The target is the HTH TFE/IIEalpha-type domain of transcription factor E from Pyrobaculum arsenaticum: MKDAYLYVVEKSVAWEFDSPEYGRLARKIVELLYERKEDLTDDRIAILLNISTAETRRILQYLMKLNLIGVRKKTTEDYRIEYAWYVDDEIIR

The starting binder is a nanobody, numbered sequentially rather than by an antibody scheme: QLQLVESGGGLVQAGGSMRLSCAASRNLDFYSMGWHRQAPGKQRELVAKIGIATTRYADSVKGRFTISRDNTKNTVYLQMNSLKVEDTAVYYCAAFNPRSVEDYWGQGTQVTVSS

Backbone model:
């Protein structure tokens, strides 16, 4: 995984939220998504990293606005909208 | 490079209002923007920040100041109401590029609040 991408993710999140801790969480989130090679919902990411869904959601939305993370929108069988997040080689570069 | 130019500063009486503007040399769609100030003999401090996802104010200005931006005009504003003598400072516009982790600063504009 590219060190420059991880640096930007970490420092930009830390700046936006005035929180080095949020920066470190953002780094863990993108590392998780890249290593697993599968799309994950915010709830699933929060469970896997043992952090709150609210923190996870804030970070994901911010990264999406910066085009530093990918998201797929889908309608579930009960007509609810679900977002699944990913990091692949195109996102990193 | 991004260039920032502040305007709108000057002399105002306590209780008055003033609006600062910051004109940018290019589009601000991916920039976090802010206003900082430095009073004589003090360190520069954040006044207001409008990021990609968040807006934040210093406690000393909450309820009195409002940061806003108009990306179609590449401009950031600071509306300052109920001004106090302690608001006297040089006010600086700042930009942060979150995709490169770089800061940019304007030259500053003087705001003087008289009693």
């Amino acid at each position: 995984m590219k060190d420059a991408y991880l640096y930007v993710v970490e420092k930009s999140v830390a700046w936006e939220f005035d929180s080095p801790e949020y920066g470190r969480l953002a780094r863990k989130i993108v590392e998780l998504l890249y290593e697993r090679k599968e799309d994950l919902t915010d709830d699933r990411i929060a469970i896997l990293l043992n952090i709150s869904t609210a923190e996870t959601r804030r970070i994901l939305q911010y990264l999406m606005k910066l085009n530093l993370i990918g998201v797929r929108k889908k309608t579930t069988e009960d007509y609810r909208i679900e977002y699944a997040w990913y990091v692949d080689d195109e996102i990193i570069r | 490079q991004l260039q920032l130019v502040e305007s709108g500063g000057g002399l105002v009486q306590a209780g008055g209002s003033m609006r600062l503007s910051c004109a940018a040399s290019r589009n601000l769609d991916f920039y976090s923007m802010g206003w900082h100030r430095q009073a004589p003999g003090k360190q520069r401090e954040l006044v207001a920040k409008i990021g990609i996802a968040t807006t934040r104010y210093a406690d000393s200005v909450k309820g009195r100041f409002t940061i806003s931006r108009d990306n179609t005009k590449n401009t950031v504003y600071l509306q300052m109401n109920s001004l106090k003598v302690e608001d006297t400072a040089v006010y600086y516009c700042a930009a942060f590029n979150p995709r490169s982790v770089e800061d940019y600063w304007g030259q500053g504009t003087q705001v003087t609040v008289s009693s």

The site is mostly helical. The binder's CDR2 loop meets target Trp15, Glu16, Phe17 and Asp18, along with Tyr62, Lys65 and Leu66, while CDR3 reaches toward target Tyr7, Val8, Lys11 and Ser12. All structures and outcomes here are computed, not measured. Each candidate is made from, and compared with, the best design so far.

## Candidate 1

Q: Is binding diminished by changing phenylalanine 30 to glutamate, serine 32 to lysine, proline 98 to asparagine and valine 101 to leucine?

A: Yes, predicted binding is greatly diminished. Originally, binder Pro98 hydrogen-bonds through its backbone to target Ser12, and binder Val101 rests against target Tyr7, Val8 and Lys11. The candidate cannot be placed reliably, so no single edit can be blamed.

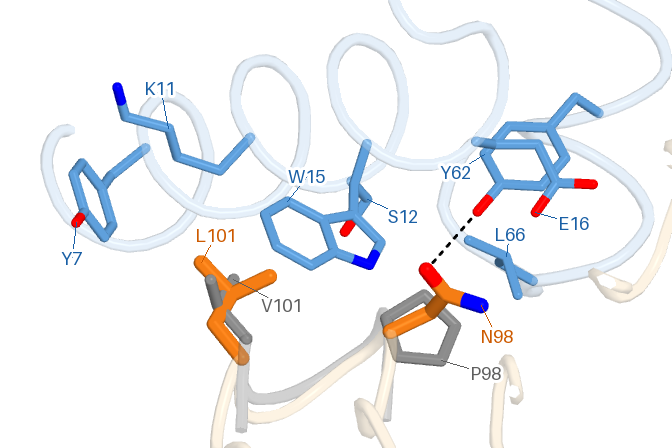
Proline 98 to asparagine and valine 101 to leucine, with old side chains gray, new ones orange, and target residues, including Tyr7, Ser12 and Leu66, blue. Here and below, any dashes link polar atoms that lie close in one sampled model; only those that persist from model to model count as bonds in the text.

## Candidate 2

Q: Which way does binding move with arginine 56 to leucine and phenylalanine 96 to tyrosine?

A: Downward: modelled binding deteriorates. Tyrosine keeps phenylalanine's contacts with target Ser12 and Trp15. Leucine touches target Phe17 but cannot replace arginine's salt bridge to target Asp18, and binder Lys49 loses its bridge there too. Lost charge pairing is the likelier cause.

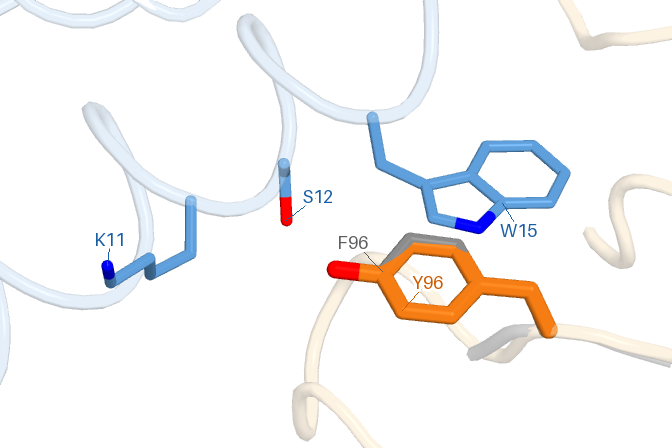
Phenylalanine 96 to tyrosine, with target Lys11, Ser12 and Trp15.

## Candidate 3

Q: Is the combination of alanine 53 to arginine, threonine 54 to histidine, arginine 56 to asparagine and phenylalanine 96 to tryptophan worth pursuing?

A: No, it is predicted to bind far worse. The edits replace residues that hydrogen-bond to target Glu16, pair with Asp18 and cover Trp15. No dependable binding arrangement emerges to show which matters most.

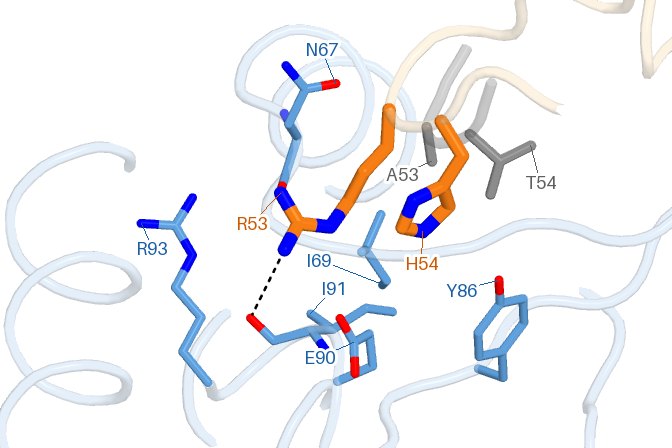
Alanine 53 to arginine and threonine 54 to histidine, with the old binder overlaid on the new pose near target Asn67, Tyr86 and Glu90.

## Candidate 4

Q: In which direction should alanine 53 to methionine and arginine 56 to lysine shift affinity?

A: Upward; predicted affinity rises sharply. Alanine touches target Glu16 and Tyr62, whereas the longer methionine spans Phe17, Gln61, Tyr62 and Lys65, keeping the backbone hydrogen bond to Glu16. Lysine preserves position 56's salt bridge to target Asp18. Broader packing plausibly explains the gain, though neither edit is tested alone. Both are carried forward.

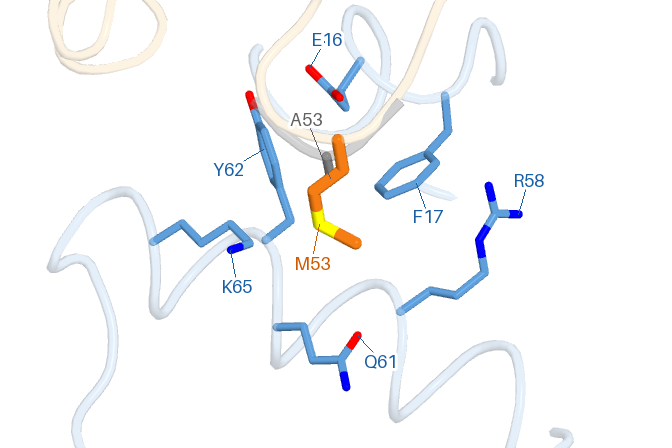
Alanine 53 to methionine, with target Phe17, Gln61, Tyr62 and Lys65.

## Candidate 5

Q: Do threonine 54 to lysine and arginine 99 to leucine make the binder stickier?

A: No, it is expected to be much less sticky. Threonine hydrogen-bonds to target Glu16 through backbone and side chain; lysine hardly reaches it, despite the complementary charge. Leucine adds contact with target Leu68 but gives up arginine's hydrogen bond to the Leu66 backbone.

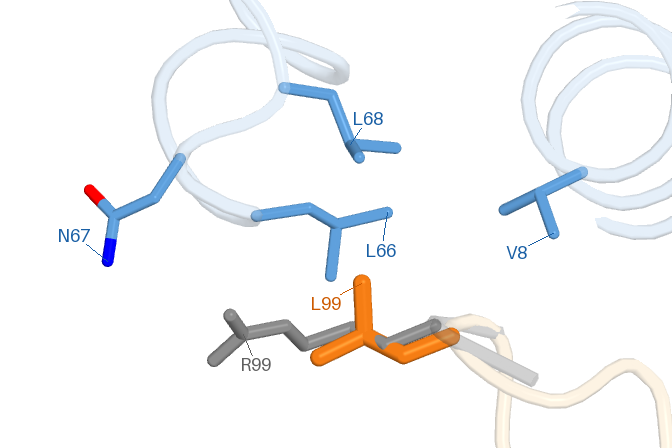
Arginine 99 to leucine, with target Leu66, Asn67 and Leu68.

## Candidate 6

Q: Is binding diminished by serine 32 to leucine, isoleucine 52 to phenylalanine, arginine 99 to leucine and valine 101 to methionine?

A: Yes, computed binding falls steeply. The larger residues at 32 and 52 find no new partners. Position 99 again loses its hydrogen bond to target Leu66, and methionine keeps target Tyr7 but loses Val8 and Lys11. Extra hydrophobic bulk apparently cannot compensate.

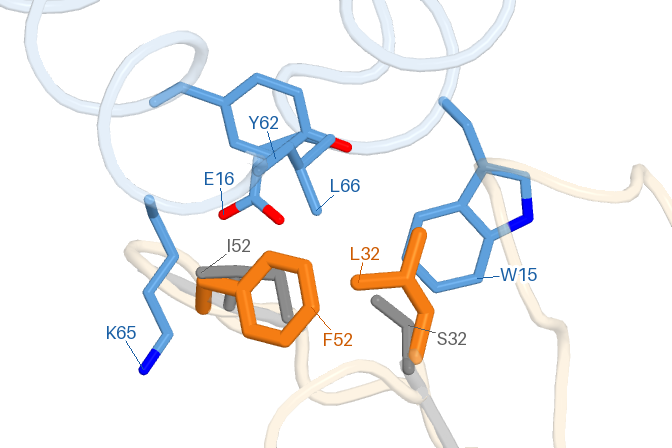
Isoleucine 52 to phenylalanine and serine 32 to leucine, with target Trp15, Tyr62 and Leu66.

## Candidate 7

Q: Which way does binding go with glycine 51 to aspartate, threonine 54 to lysine, phenylalanine 96 to methionine and proline 98 to glutamine?

A: Far downward, the prediction says, with no trustworthy placement on the target. The edits put an acid near target Glu16 and replace residues that hold Glu16, Trp15 and Ser12. Charge repulsion may contribute, but the cause is unresolved.

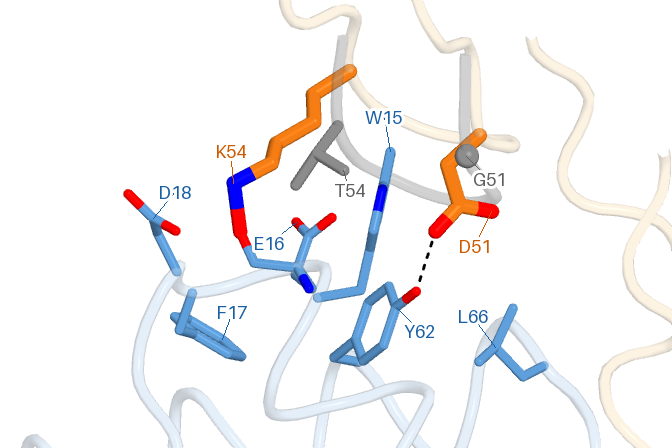
Threonine 54 to lysine and glycine 51 to aspartate, with the old binder overlaid on the new pose near target Trp15, Glu16 and Asp18.

## Candidate 8

Q: Is threonine 54 to arginine with phenylalanine 96 to leucine worth pursuing?

A: No, it is modelled to bind worse. Arginine gains a salt bridge to target Asp18 and still bonds to the Glu16 backbone, but threonine's other hydrogen bonds to Glu16 vanish, including that from the binder's backbone. Leucine retains target Trp15 and loses Ser12.

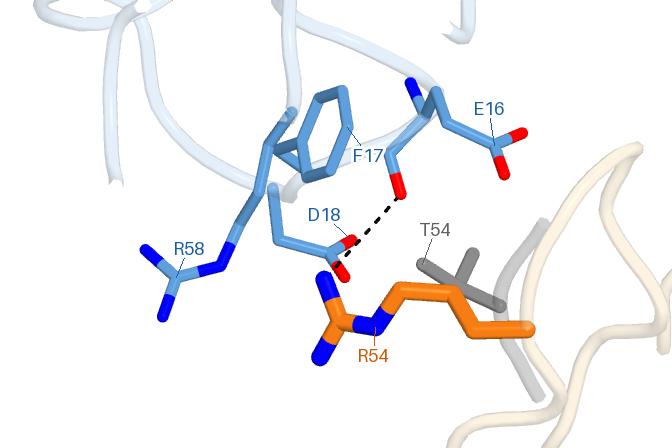
Threonine 54 to arginine, with target Glu16, Phe17 and Asp18.

## Candidate 9

Q: In which direction should isoleucine 52 to leucine and phenylalanine 96 to leucine shift affinity?

A: Neither; predicted affinity is about unchanged. Binder Leu52 loses target Lys65 but keeps Tyr62, Leu66 and its backbone bond to Glu16. Binder Leu96 still covers target Trp15. Its tolerance here suggests that position 54 contributes to candidate 8's decline. Candidate 4 remains the best design so far.

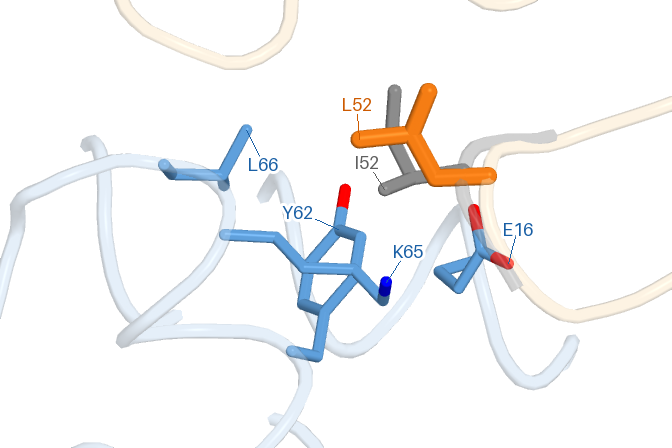
Isoleucine 52 to leucine, with target Glu16, Tyr62, Lys65 and Leu66.

## Candidate 10

Q: Do lysine 49 to tyrosine and arginine 99 to histidine make the binder stickier?

A: No, far less sticky in the prediction. Like their predecessors, tyrosine hydrogen-bonds to target Trp15, though no longer to its backbone, and histidine to target Leu66. These modest contact changes do not explain so large a drop. Both edits remove positive charge, which might matter.

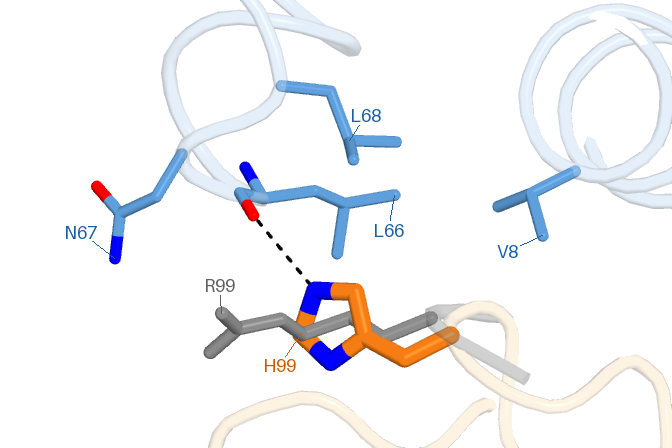
Arginine 99 to histidine, with target Leu66, Asn67 and Leu68.

## Candidate 11

Q: Is binding diminished by phenylalanine 30 to tryptophan and methionine 53 to tyrosine?

A: No, computed binding is about the same. Tryptophan rests on target Leu66 as phenylalanine does. Tyrosine loses target Phe17 and Gln61 but holds Tyr62, Lys65 and the backbone bond to Glu16. The rings seem to fit without benefit, and neither is kept.

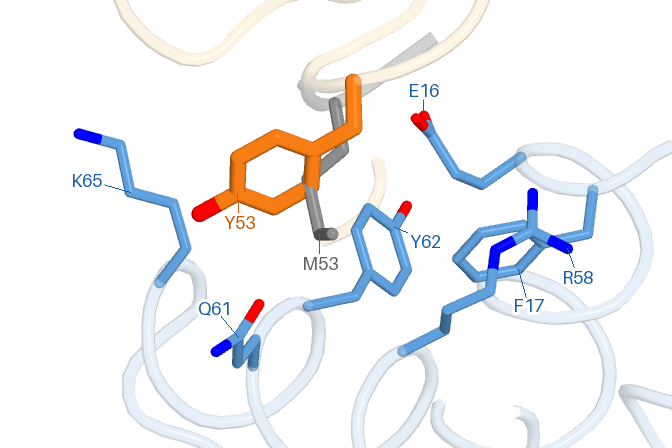
Methionine 53 to tyrosine, with target Phe17, Gln61, Tyr62 and Lys65.

## Candidate 12

Q: Which way does binding move with serine 32 to asparagine, isoleucine 52 to lysine, methionine 53 to threonine and phenylalanine 96 to methionine?

A: Downward: predicted binding deteriorates. Positions 52 and 53 leave target Tyr62 and Lys65, the binder shifts, and its Thr54 loses its hydrogen bonds to target Glu16. New CDR3 backbone bonds to target Lys11 apparently do not make up the difference.

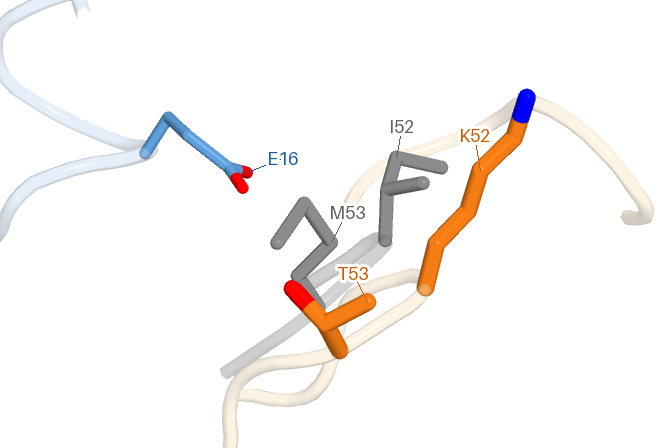
Methionine 53 to threonine and isoleucine 52 to lysine, with the old binder overlaid on the new pose near target Glu16.

## Candidate 13

Q: Is methionine 53 to tryptophan with proline 98 to isoleucine worth pursuing?

A: No, it is expected to bind far worse, and no convincing complex emerges. The original methionine lies against target Phe17 and Tyr62, and the proline against target Leu66. Either bulkier replacement could crowd the site, but that is conjecture.

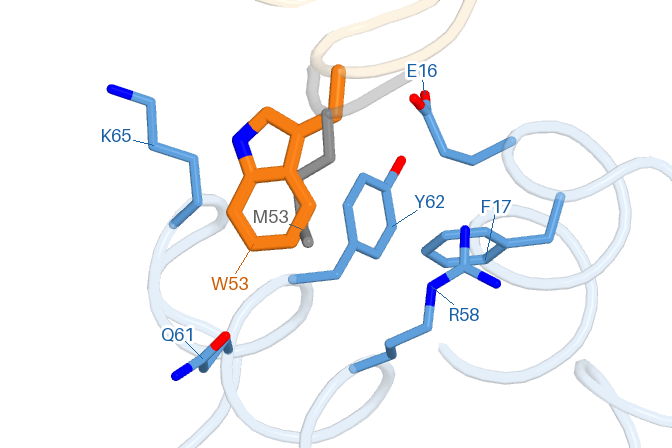
Methionine 53 to tryptophan, with target Phe17, Tyr62 and Lys65.

## Candidate 14

Q: In which direction should serine 32 to glycine and methionine 33 to leucine shift affinity?

A: Upward; modelled affinity rises. Glycine gives up most of serine's contact with target Trp15, which leucine only grazes, where methionine has no steady contact. Binder Lys49 regains its salt bridge to target Asp18, but that also happens in losing candidates. The contacts leave this gain unexplained. Both edits are carried forward.

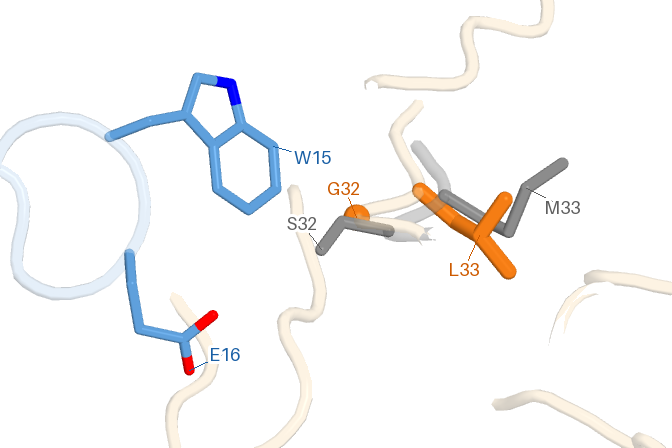
Serine 32 to glycine and methionine 33 to leucine, with target Trp15 and Glu16.

## Candidate 15

Q: Do proline 98 to glycine, serine 100 to threonine, valine 101 to alanine and glutamate 102 to arginine make the binder stickier?

A: Yes, it is predicted to be slightly stickier. Glycine loses target Leu66 but keeps the backbone bond to Ser12. Alanine retains only target Val8, threonine brushes it, and position 102 still has no lasting contact. Binder Arg99 adds packing against target Leu66 and a hydrogen bond to the Asn67 backbone, perhaps because the loop settles differently. All four edits are carried forward.

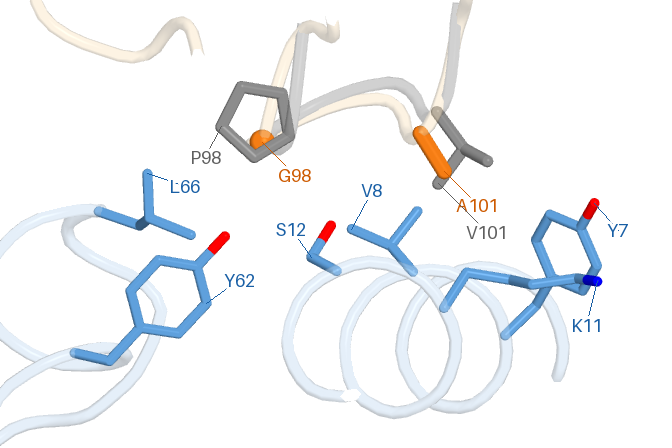
Proline 98 to glycine and valine 101 to alanine, with target Val8, Ser12 and Leu66.

## Candidate 16

Q: Is binding diminished by phenylalanine 30 to glutamine and arginine 99 to asparagine?

A: Yes, predicted binding is diminished. Glutamine keeps target Leu66 and adds a hydrogen bond to the Lys65 backbone. The short asparagine still bonds to target Leu66 but loses arginine's packing there and its bond to Asn67, probably the costlier change.

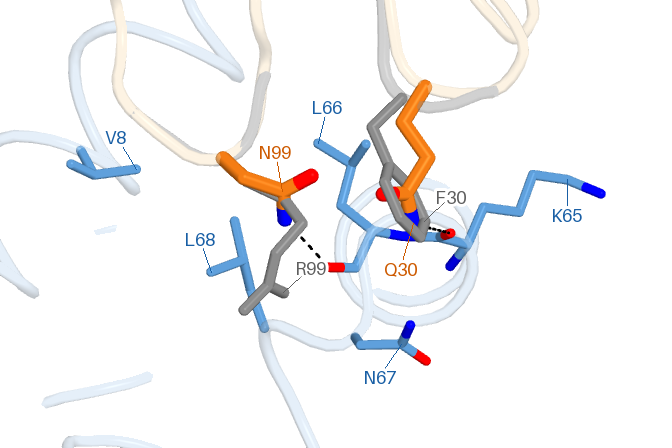
Arginine 99 to asparagine and phenylalanine 30 to glutamine, with target Lys65, Leu66 and Asn67.

## Candidate 17

Q: Which way does binding go with phenylalanine 30 to asparagine and threonine 54 to arginine?

A: Neither way: computed binding stays about level. Asparagine keeps contact with target Leu66. Arginine trades threonine's side-chain bond to the target's Glu16 side chain for a salt bridge to Asp18. Unlike in candidate 8, its own backbone still bonds to Glu16, which may explain the tolerance. Neither edit is kept.

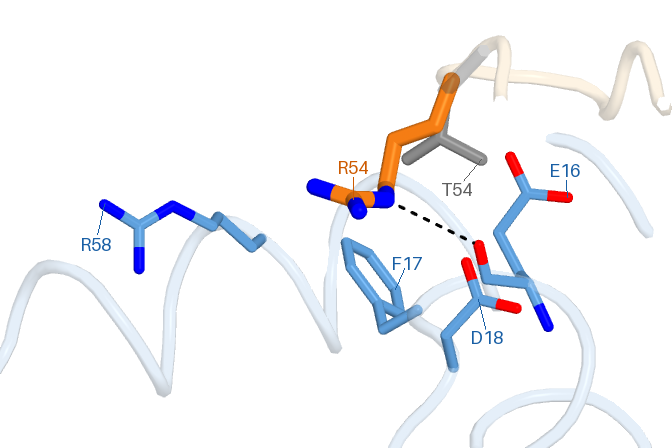
Threonine 54 to arginine, with target Glu16, Phe17 and Asp18.

## What the target wants

The best design overall is candidate 15, predicted to bind far better than the start: QLQLVESGGGLVQAGGSMRLSCAASRNLDFYGLGWHRQAPGKQRELVAKIGIMTTKYADSVKGRFTISRDNTKNTVYLQMNSLKVEDTAVYYCAAFNGRTARDYWGQGTQVTVSS

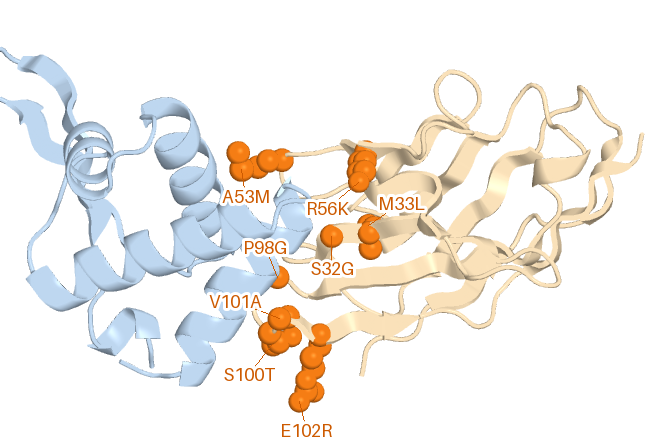
The final complex, with the target pale blue, the binder pale orange, and side chains that differ from the start as orange spheres.

This design combines the edits of candidates 4, 14 and 15, and its interface is modelled with confidence. Because edits always come in groups, preferences at single positions are inferences.

The predictions favor a CDR2 whose backbone at 52 to 54 hydrogen-bonds to target Glu16. Threonine at 54 reinforces that network with its hydroxyl. Hydrophobic side chains suit the surface around target Tyr62: isoleucine or leucine at 52, and methionine at 53, with tyrosine tolerated. They also favor a positive residue at 56 for target Asp18, and lysine at 49 with phenylalanine or leucine at 96 for target Trp15.

Elsewhere, they favor proline or glycine at 98, bonding through the backbone to target Ser12, and arginine at 99, long enough to reach the backbone of target Leu66 and Asn67. Glycine at 32 with leucine at 33 does well, a small hydrophobic residue suffices at 101, and position 30 is permissive.

The predictions disfavor candidates that remove positive charge at 49, 56 or 99, put lysine at 52 or 54, or enlarge position 98. Added bulk or a new salt bridge seems a poor exchange for the backbone hydrogen bonds to target Glu16.